Engineer: The target is a STAS domain-containing protein from Actinomycetes: MPLFRHHRRRSGPVPSSGREVVRLRGDLDARTVGRTGRHLLRMIEKGPDVLEVDLTELRHLSPVGCAAFFTAVRAARVRGTRLIITHPSDQARTAMRQIGLTYALTRWETGTR

The starting nanobody, numbered sequentially along its chain, is: QVQLQESGGGLVQPGSSLRLSCAASGFAFHKYLMHWVRQAPGKGPEWVSIIFEDSSFTNYATSVKGRFSISRDNPSKTLYLQMNSLRPEDSAVYYCARDIGFDDSDDSGDDFFDYRGQGTQVTVSS

Predicted starting complex, target first:
Amino acid sequence: MPLFRHHRRRSGPVPSSGREVVRLRGDLDARTVGRTGRHLLRMIEKGPDVLEVDLTELRHLSPVGCAAFFTAVRAARVRGTRLIITHPSDQARTAMRQIGLTYALTRWETGTR
Amino acid sequence: QVQLQESGGGLVQPGSSLRLSCAASGFAFHKYLMHWVRQAPGKGPEWVSIIFEDSSFTNYATSVKGRFSISRDNPSKTLYLQMNSLRPEDSAVYYCARDIGFDDSDDSGDDFFDYRGQGTQVTVSS
């Protein structure tokens, strides 16, 4: 009776990177910041090389809502994950500038200190 | 029970400095990211600053960057905000807020961005 070769299946081809994508939807504000922060933390705990936070479908981002990204920045630093934020609307860019989030992400990566 | 108590506000003239304090109790302060948030009359809460649990990272809203400095003393469970070059638009009630804790995250029924103190009033008048 021939033994079937059984490899532990990895899904698809060899992964090109440990990249994860989180797509945010709806509103990120004082009401939702907690759930969003926990979601980002759980994704970072998987240990990806890169976590992309895609804002394409986010309708509104308040300055308080941006605080979830600082939680993610801290968690990503501990795990060695590169955190990037993509496709912000003009409204979202304005909120991110108001709280200095763009500067924080750049400062963390460049090691200016 | 988690408690946060803010102090150090007052009535000052533009250009003055104030130092706010936040006394924390009822939780493992050294494990938590902490924020300052402010609220002016008729406005929603405005995020001001964050500090990591080990003080290795700080950041500020662009409206206060260069004028405000956040710090913490973990042994005394106290958070600080040094405010320099105060302007009338800085007038608000200031609250400290607890973020989530990392080492205890599986128990986190905690409210994220919880500011339960009475706040401390800062008034900058011409």

Analyst: Every structure and binding outcome discussed here is a computed prediction, not a measurement.

Engineer: The first round gives the binder arginine in place of Asp99 and leucine in place of Phe102, both in CDR3. Asp99 hydrogen bonds to target Thr71, and Phe102 rests against target Leu41, Arg74 and Ala75. What happens?

Analyst: The predicted loss is large, and the binder has no reliable placement. Reversing a charge near an arginine-rich surface could be responsible, as could losing the aromatic ring, but the effects cannot be separated.

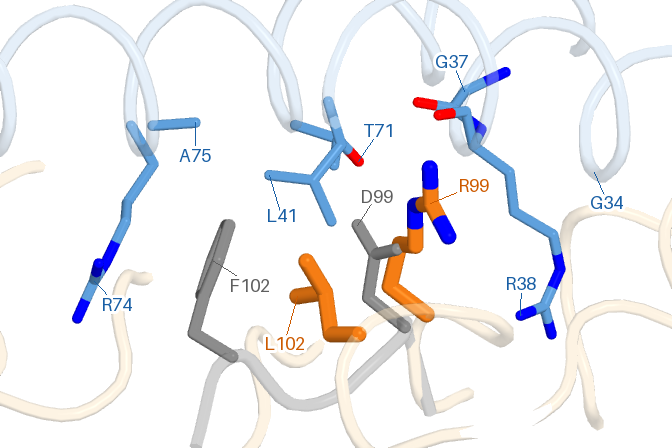
Arginine in place of binder Asp99 and leucine in place of Phe102, overlaid on the earlier pose, with old side chains gray, new ones orange and target residues, including Leu41, Thr71 and Arg74, blue. The close-ups each come from a single predicted structure, whose polar contacts are dashed; the description keeps to bonds found in a majority of the models.

Engineer: What about proline in place of Ser56, a CDR2 residue that hydrogen bonds to target Arg77?

Analyst: It is predicted to be tolerated, with no real change, and is not kept. Proline finds no lasting partner, binder Phe57 leaves target Ala104, and binder Ile100 leaves target Thr71. The serine's hydrogen bond appears dispensable.

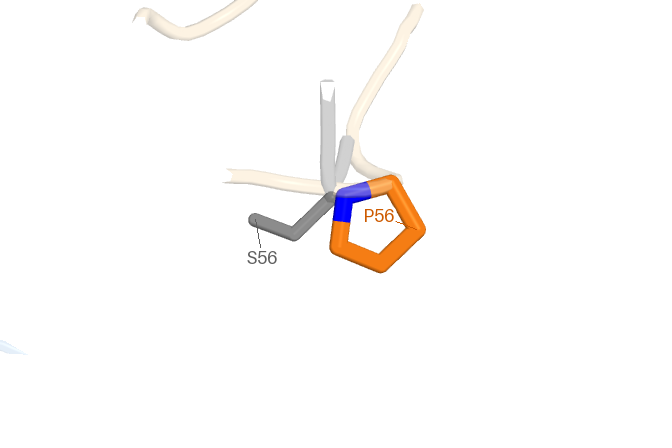
Proline in place of binder Ser56, with the old binder overlaid on the new pose.

Engineer: Next come aspartate in place of Asn59 in CDR2 and threonine in place of Phe112 in CDR3. Asn59 touches target Phe70 and bonds to the backbone of target Gly100, while Phe112 covers target Val33, Gly34 and Thr71.

Analyst: Predicted affinity falls sharply, leaving no trustworthy pose. Threonine probably covers less nonpolar surface, and aspartate's side chain cannot donate a hydrogen bond as asparagine's can. Either might matter.

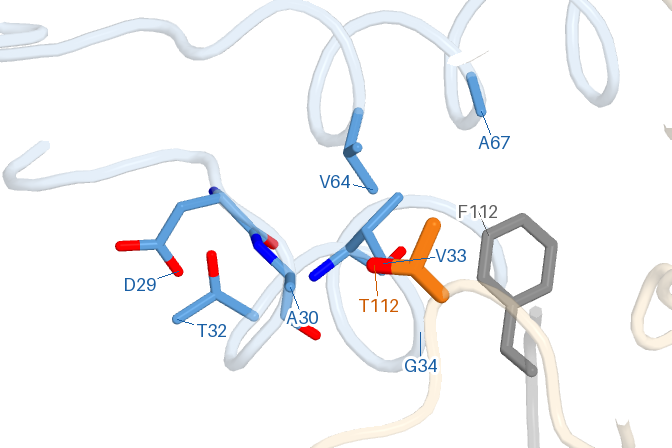
Threonine in place of binder Phe112, overlaid on the earlier pose near target Val33, Gly34 and Val64.

Engineer: How does the binder fare with phenylalanine in place of Ile50 and isoleucine in place of Ser108? Ile50 in CDR2 lies against target Phe70, and Ser108 in CDR3 makes a backbone hydrogen bond to target Arg38.

Analyst: The predicted effect is negative, and the docking becomes uncertain. The larger ring may crowd target Phe70, or the branched isoleucine may disturb a polar stretch of loop.

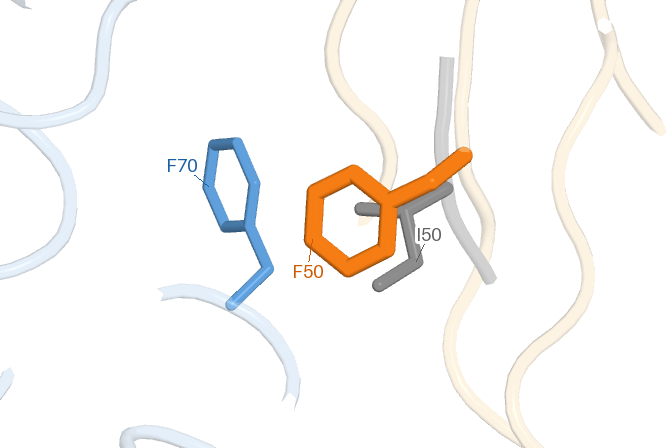
Phenylalanine in place of binder Ile50, beside target Phe70.

Engineer: And glycine in place of Asp54 in CDR2, which only grazes target Arg77?

Analyst: That brings a large predicted loss, with no dependable binding position. So faint a contact does not explain it. Glycine may loosen the loop, or the negative charge may matter near the target's arginines.

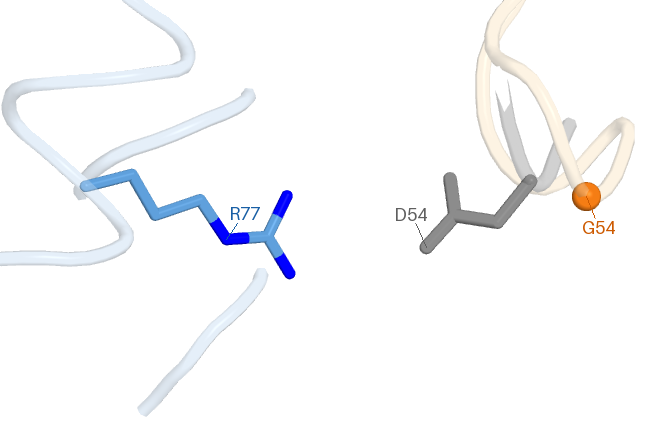
Glycine in place of binder Asp54, near target Arg77.

Engineer: This round puts glutamate in place of Asp110 and isoleucine in place of Phe112. In CDR3, Asp110 brushes target Arg38, and Phe112 contacts target Val33, Gly34 and Thr71.

Analyst: The pair is predicted to be damaging, and its contacts cannot be read with confidence. Both variants lacking binder Phe112 lose ground, suggesting that the ring is useful, though each carries another substitution.

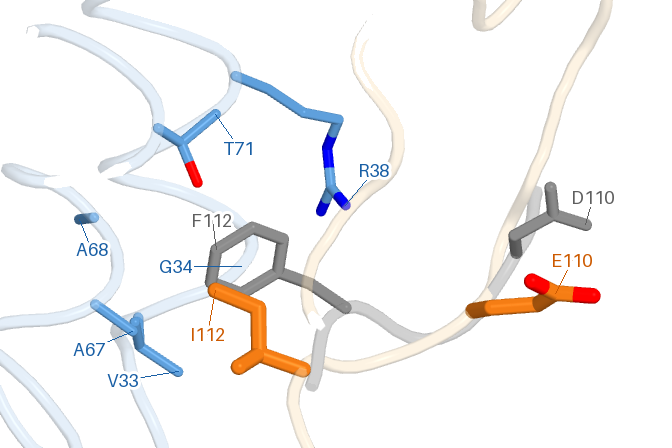
Glutamate in place of binder Asp110 and isoleucine in place of Phe112, near target Val33, Arg38 and Thr71.

Engineer: What follows from serine in place of Gly101, a CDR3 residue without a consistent target contact?

Analyst: Predicted affinity rises greatly, and this becomes the working design. Ser101 makes a backbone hydrogen bond to target Arg38. Binder Ile100 gains contact with target Gly37 and binder Phe102 with target Thr71, although binder Phe112 leaves target Gly34. Since the new bond uses the backbone, serine may act by restricting a flexible loop to a shape that fits the target's helices.

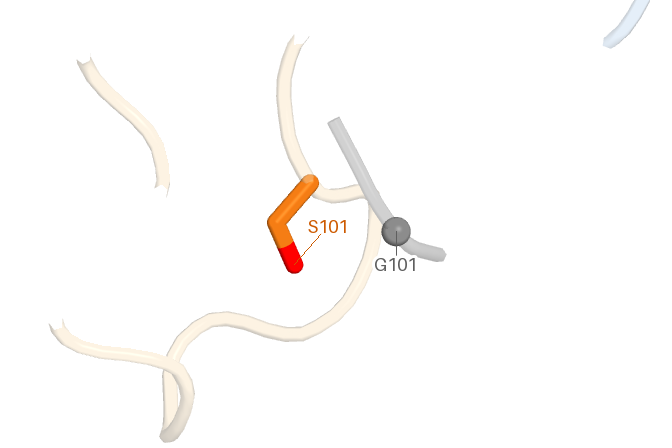
Serine in place of binder Gly101.

Engineer: With Ser101 carried forward, what about arginine in place of Phe52? That CDR2 ring lies against target Arg74.

Analyst: The predicted effect is strongly negative, and no convincing pose emerges. An aromatic face can attract arginine's positive group, whereas another arginine would probably repel it.

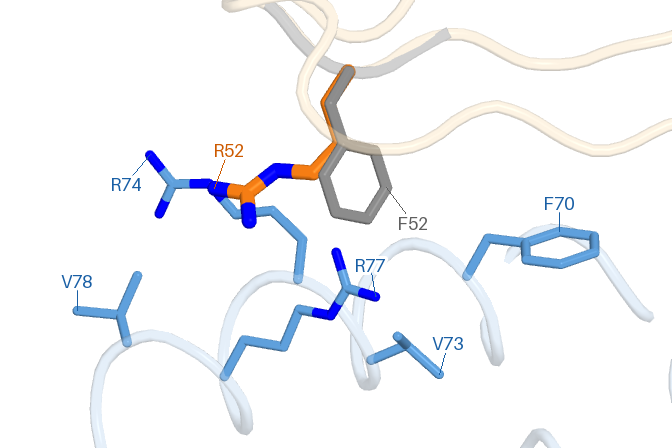
Arginine in place of binder Phe52, overlaid on the earlier pose near target Phe70, Arg74 and Arg77.

Engineer: And isoleucine in place of Phe52, at that same contact with target Arg74?

Analyst: Predicted affinity again drops steeply, with the placement unresolved. Isoleucine is hydrophobic and uncharged, so repulsion cannot account for both results. The flat ring itself seems important.

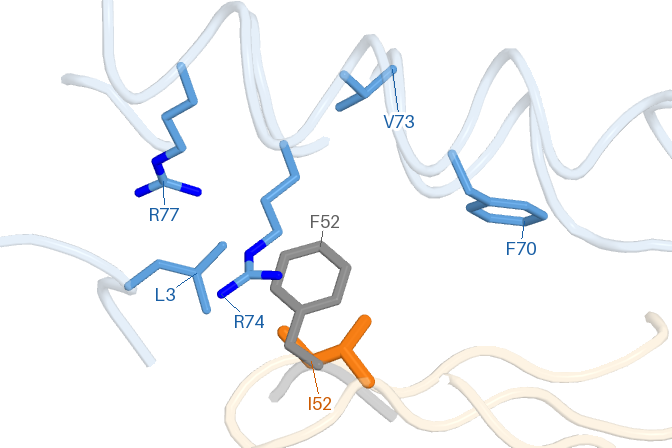
Isoleucine in place of binder Phe52, near target Phe70, Val73 and Arg74.

Engineer: Now take tryptophan in place of Ser56 and glutamine in place of Ile100. In the working design, Ser56 just reaches target Arg113, while Ile100 sits against target Gly34, Gly37, Arg38 and Thr71.

Analyst: Together they give a large predicted loss and no reliable arrangement. Polar glutamine may suit the close fit over the target's glycines poorly, though the bulk of tryptophan could also interfere.

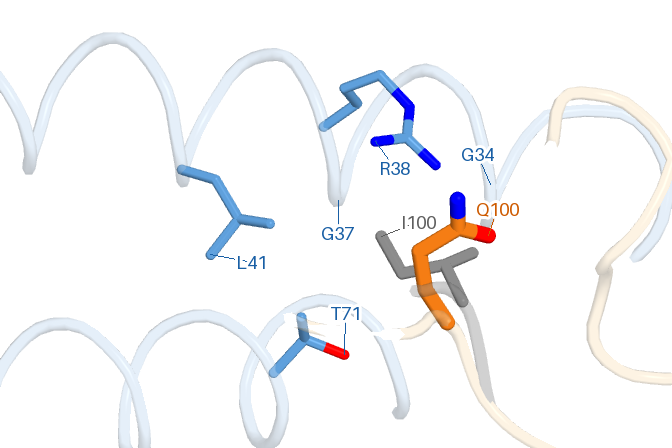
Glutamine in place of binder Ile100, overlaid on the earlier pose near target Gly34, Gly37 and Arg38.

Engineer: What does serine in place of Phe52 do, where the ring meets target Arg74?

Analyst: It is predicted to be severely damaging, and the binder's position is unclear. Charged, aliphatic and small polar replacements all fare badly, which points to a need for aromatic packing against that arginine.

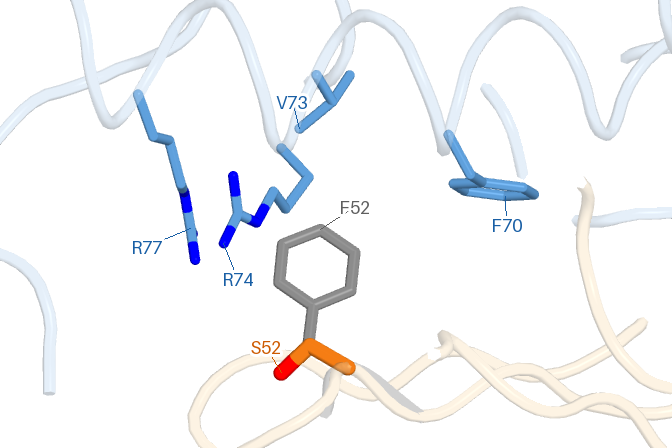
Serine in place of binder Phe52, overlaid on the earlier pose near target Phe70 and Arg74.

Engineer: Consider aspartate in place of Glu53 with tyrosine in place of Phe102. Glu53 in CDR2 forms a salt bridge with target Arg74, and Phe102 now contacts target Leu41, Thr71 and Arg74.

Analyst: Predicted affinity falls. Asp53 keeps the salt bridge, but Tyr102 only skims target Leu41, Glu45 and Val78. The added hydroxyl may displace the ring, although this round does not isolate it.

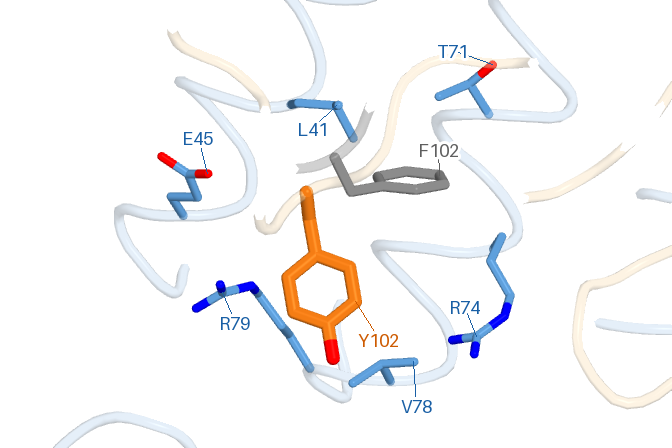
Tyrosine in place of binder Phe102, near target Leu41, Glu45, Arg74 and Val78.

Engineer: What about glutamate in place of Asp99, the hydrogen bond partner of target Thr71?

Analyst: There is a large predicted loss. Glu99 still bonds to Thr71 and also presses against it, but the pose shifts. Binder Ile100 loses target Gly37 and Thr71, and binder Phe102 loses Thr71 too. The extra methylene apparently preserves one bond at the expense of the surrounding packing.

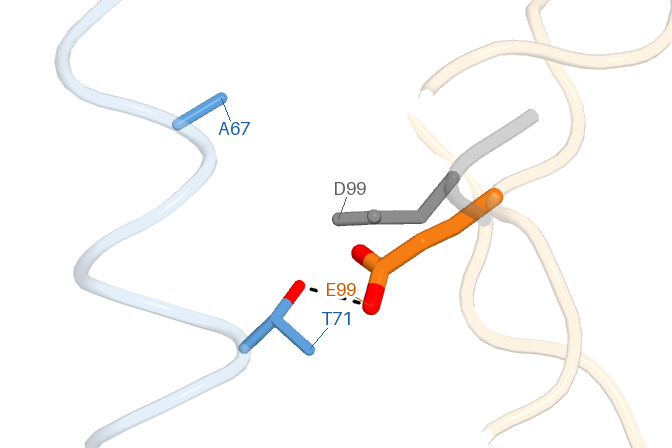
Glutamate in place of binder Asp99, beside target Ala67 and Thr71.

Engineer: Next is proline in place of Asp104, a CDR3 residue in marginal contact with target Arg38.

Analyst: Here the predicted effect is negative. Pro104 settles against target Glu45, but that may not repay the loss of a negative charge near Arg38 or the constraint on the backbone.

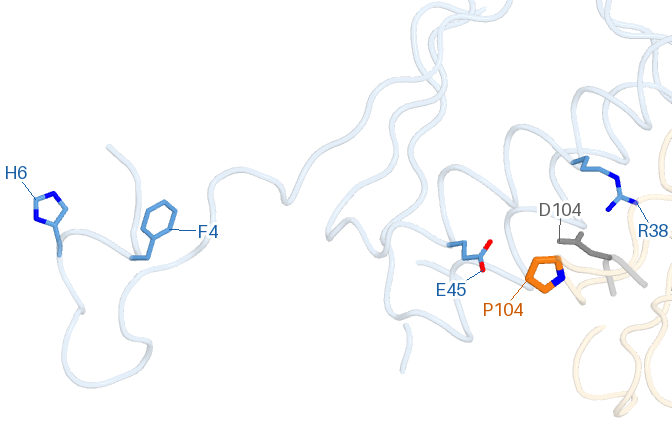
Proline in place of binder Asp104, near target Arg38 and Glu45.

Engineer: How about glycine in place of Phe57 with tyrosine in place of Phe102? Phe57 in CDR2 meets target Phe70, and Phe102 meets target Leu41, Thr71 and Arg74.

Analyst: Predicted affinity falls a long way. Gly57 has no stable contact, and Tyr102 retains only target Arg74. A new salt bridge from binder Asp54 to Arg74 does not compensate. Packing is probably weakened at both sites, in unknown proportions.

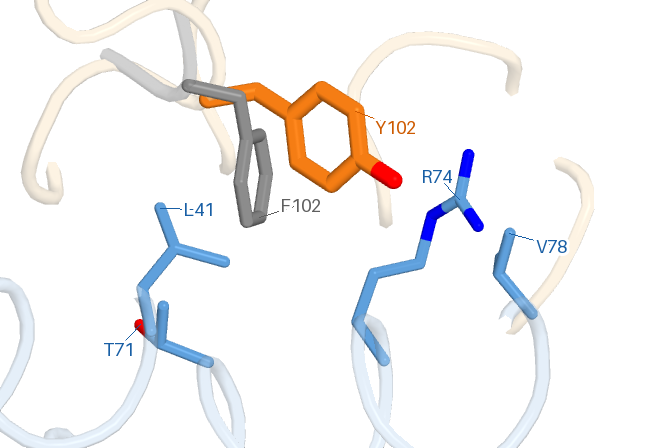
Tyrosine in place of binder Phe102, near target Leu41, Thr71 and Arg74.

Engineer: In CDR1, Leu33 leans on target Arg74. What happens with tryptophan in place of Leu33?

Analyst: The predicted loss is large, with no credible pose. Tryptophan may be too big for the space beside that target helix.

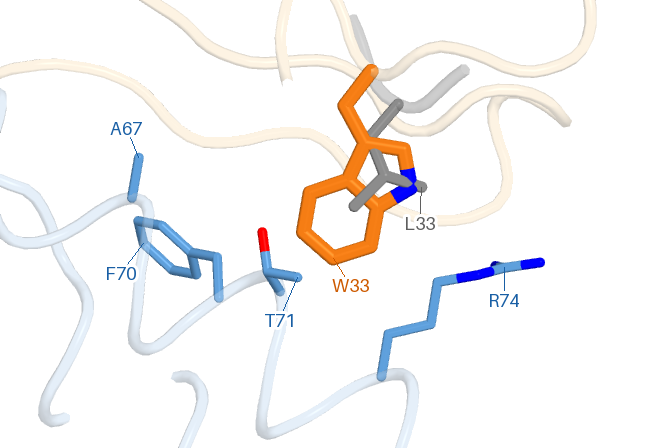
Tryptophan in place of binder Leu33, near target Phe70, Thr71 and Arg74.

Engineer: And glutamine in place of Leu33, against the same target arginine?

Analyst: That too is predicted to be highly damaging. Gln33 still touches target Arg74, and binder Phe112 regains target Gly34, but binder Ile100 and Phe102 both lose target Thr71. Taken with tryptophan, this suggests that the site needs both moderate size and nonpolar character.

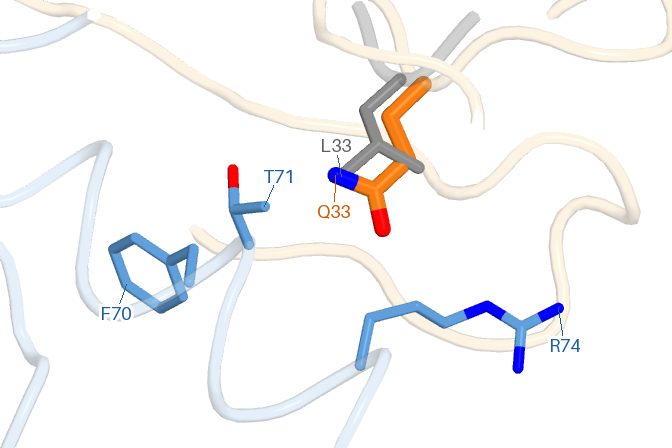
Glutamine in place of binder Leu33, near target Phe70, Thr71 and Arg74.

Engineer: This round has proline in place of Ile100 and alanine in place of Asp114, both in CDR3. Ile100 contacts target Gly34, Gly37, Arg38 and Thr71, while Asp114 has no regular partner on the target.

Analyst: The pair gives a predicted gain and becomes the working design. Pro100 rests on target Gly34 and makes a backbone hydrogen bond to target Arg38. Binder Ser101 now fits against target Gly37 and Thr71, and binder Asp110 bonds backbone to backbone with target Gly34, although binder Phe113 loses target Val64. Proline may stiffen a favorable loop shape, but alanine could also reshape the loop from its base, so neither earns the credit alone.

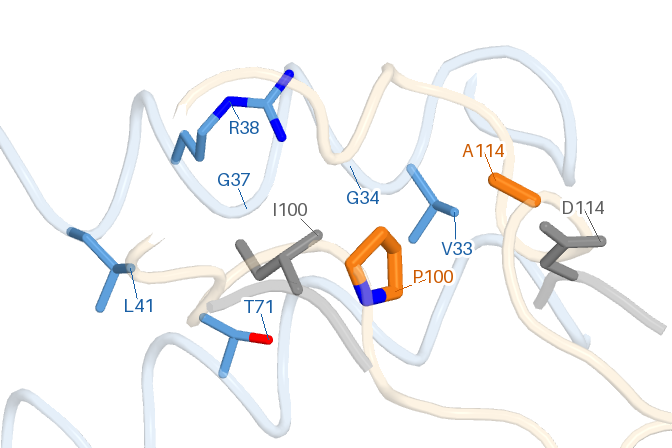
Proline in place of binder Ile100 and alanine in place of Asp114, with target Gly34, Gly37, Arg38 and Thr71.

Engineer: On that background, what about aspartate in place of Glu53, which forms a salt bridge with target Arg74?

Analyst: Predicted affinity is essentially unchanged, and the working design keeps glutamate. Asp53 preserves the bridge, while binder Asn59 loses its bond to the backbone of target Gly100. Either acid seems adequate, which suggests that tyrosine caused the loss when the two were paired, though the background differs.

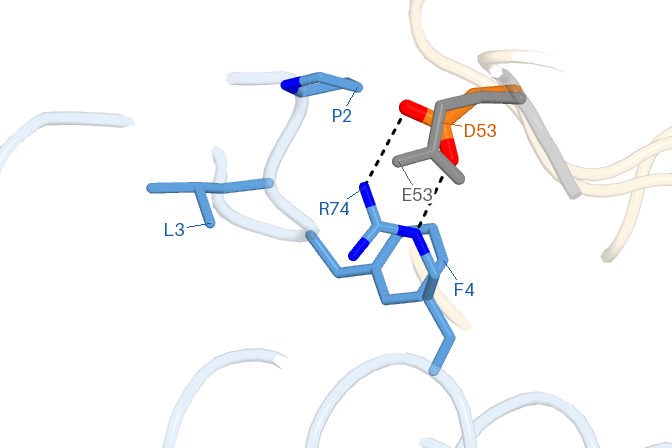
Aspartate in place of binder Glu53, near target Leu3, Phe4 and Arg74.

Engineer: Which design comes out best overall?

Analyst: The one with proline in place of Ile100, serine in place of Gly101 and alanine in place of Asp114. It has a confidently modelled interface and a large predicted gain over the start. Its sequence is: QVQLQESGGGLVQPGSSLRLSCAASGFAFHKYLMHWVRQAPGKGPEWVSIIFEDSSFTNYATSVKGRFSISRDNPSKTLYLQMNSLRPEDSAVYYCARDPSFDDSDDSGDDFFAYRGQGTQVTVSS

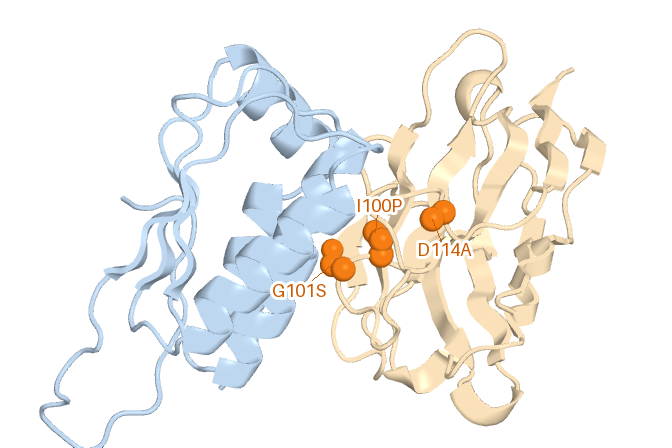
The final complex, with the target pale blue, the binder pale orange and side chains that differ from the start as orange spheres.

Engineer: What does this target want from a binder?

Analyst: The predictions favor close packing around the target helix bearing Phe70, Thr71 and Arg74. Binder Trp47, Ile50, Phe57 and Asn59 surround target Phe70 with mostly nonpolar surface. Target Arg74 is best served by a medium hydrophobic residue at binder position 33 and an aromatic ring at 52, with either acid at 53. Target Thr71 favors the short aspartate at binder position 99.

In CDR3, they favor a loop that fits closely over target Gly34, Gly37 and Arg38 and offers backbone hydrogen bonds. Serine at 101 has the clearest support, and Pro100 with Ala114 is predicted to be advantageous as a pair. Keeping binder Asp54 and Asp104 is favored despite their faint contacts, as is keeping Phe102 and Phe112, though the evidence for those rings comes only from paired substitutions.

The predictions argue against removing the ring at binder position 52, putting a bulky or polar residue at 33, lengthening the acid at 99, or placing glycine at 54 or proline at 104. Even a substitution that keeps its own contact can lower predicted affinity when the packing around it slips.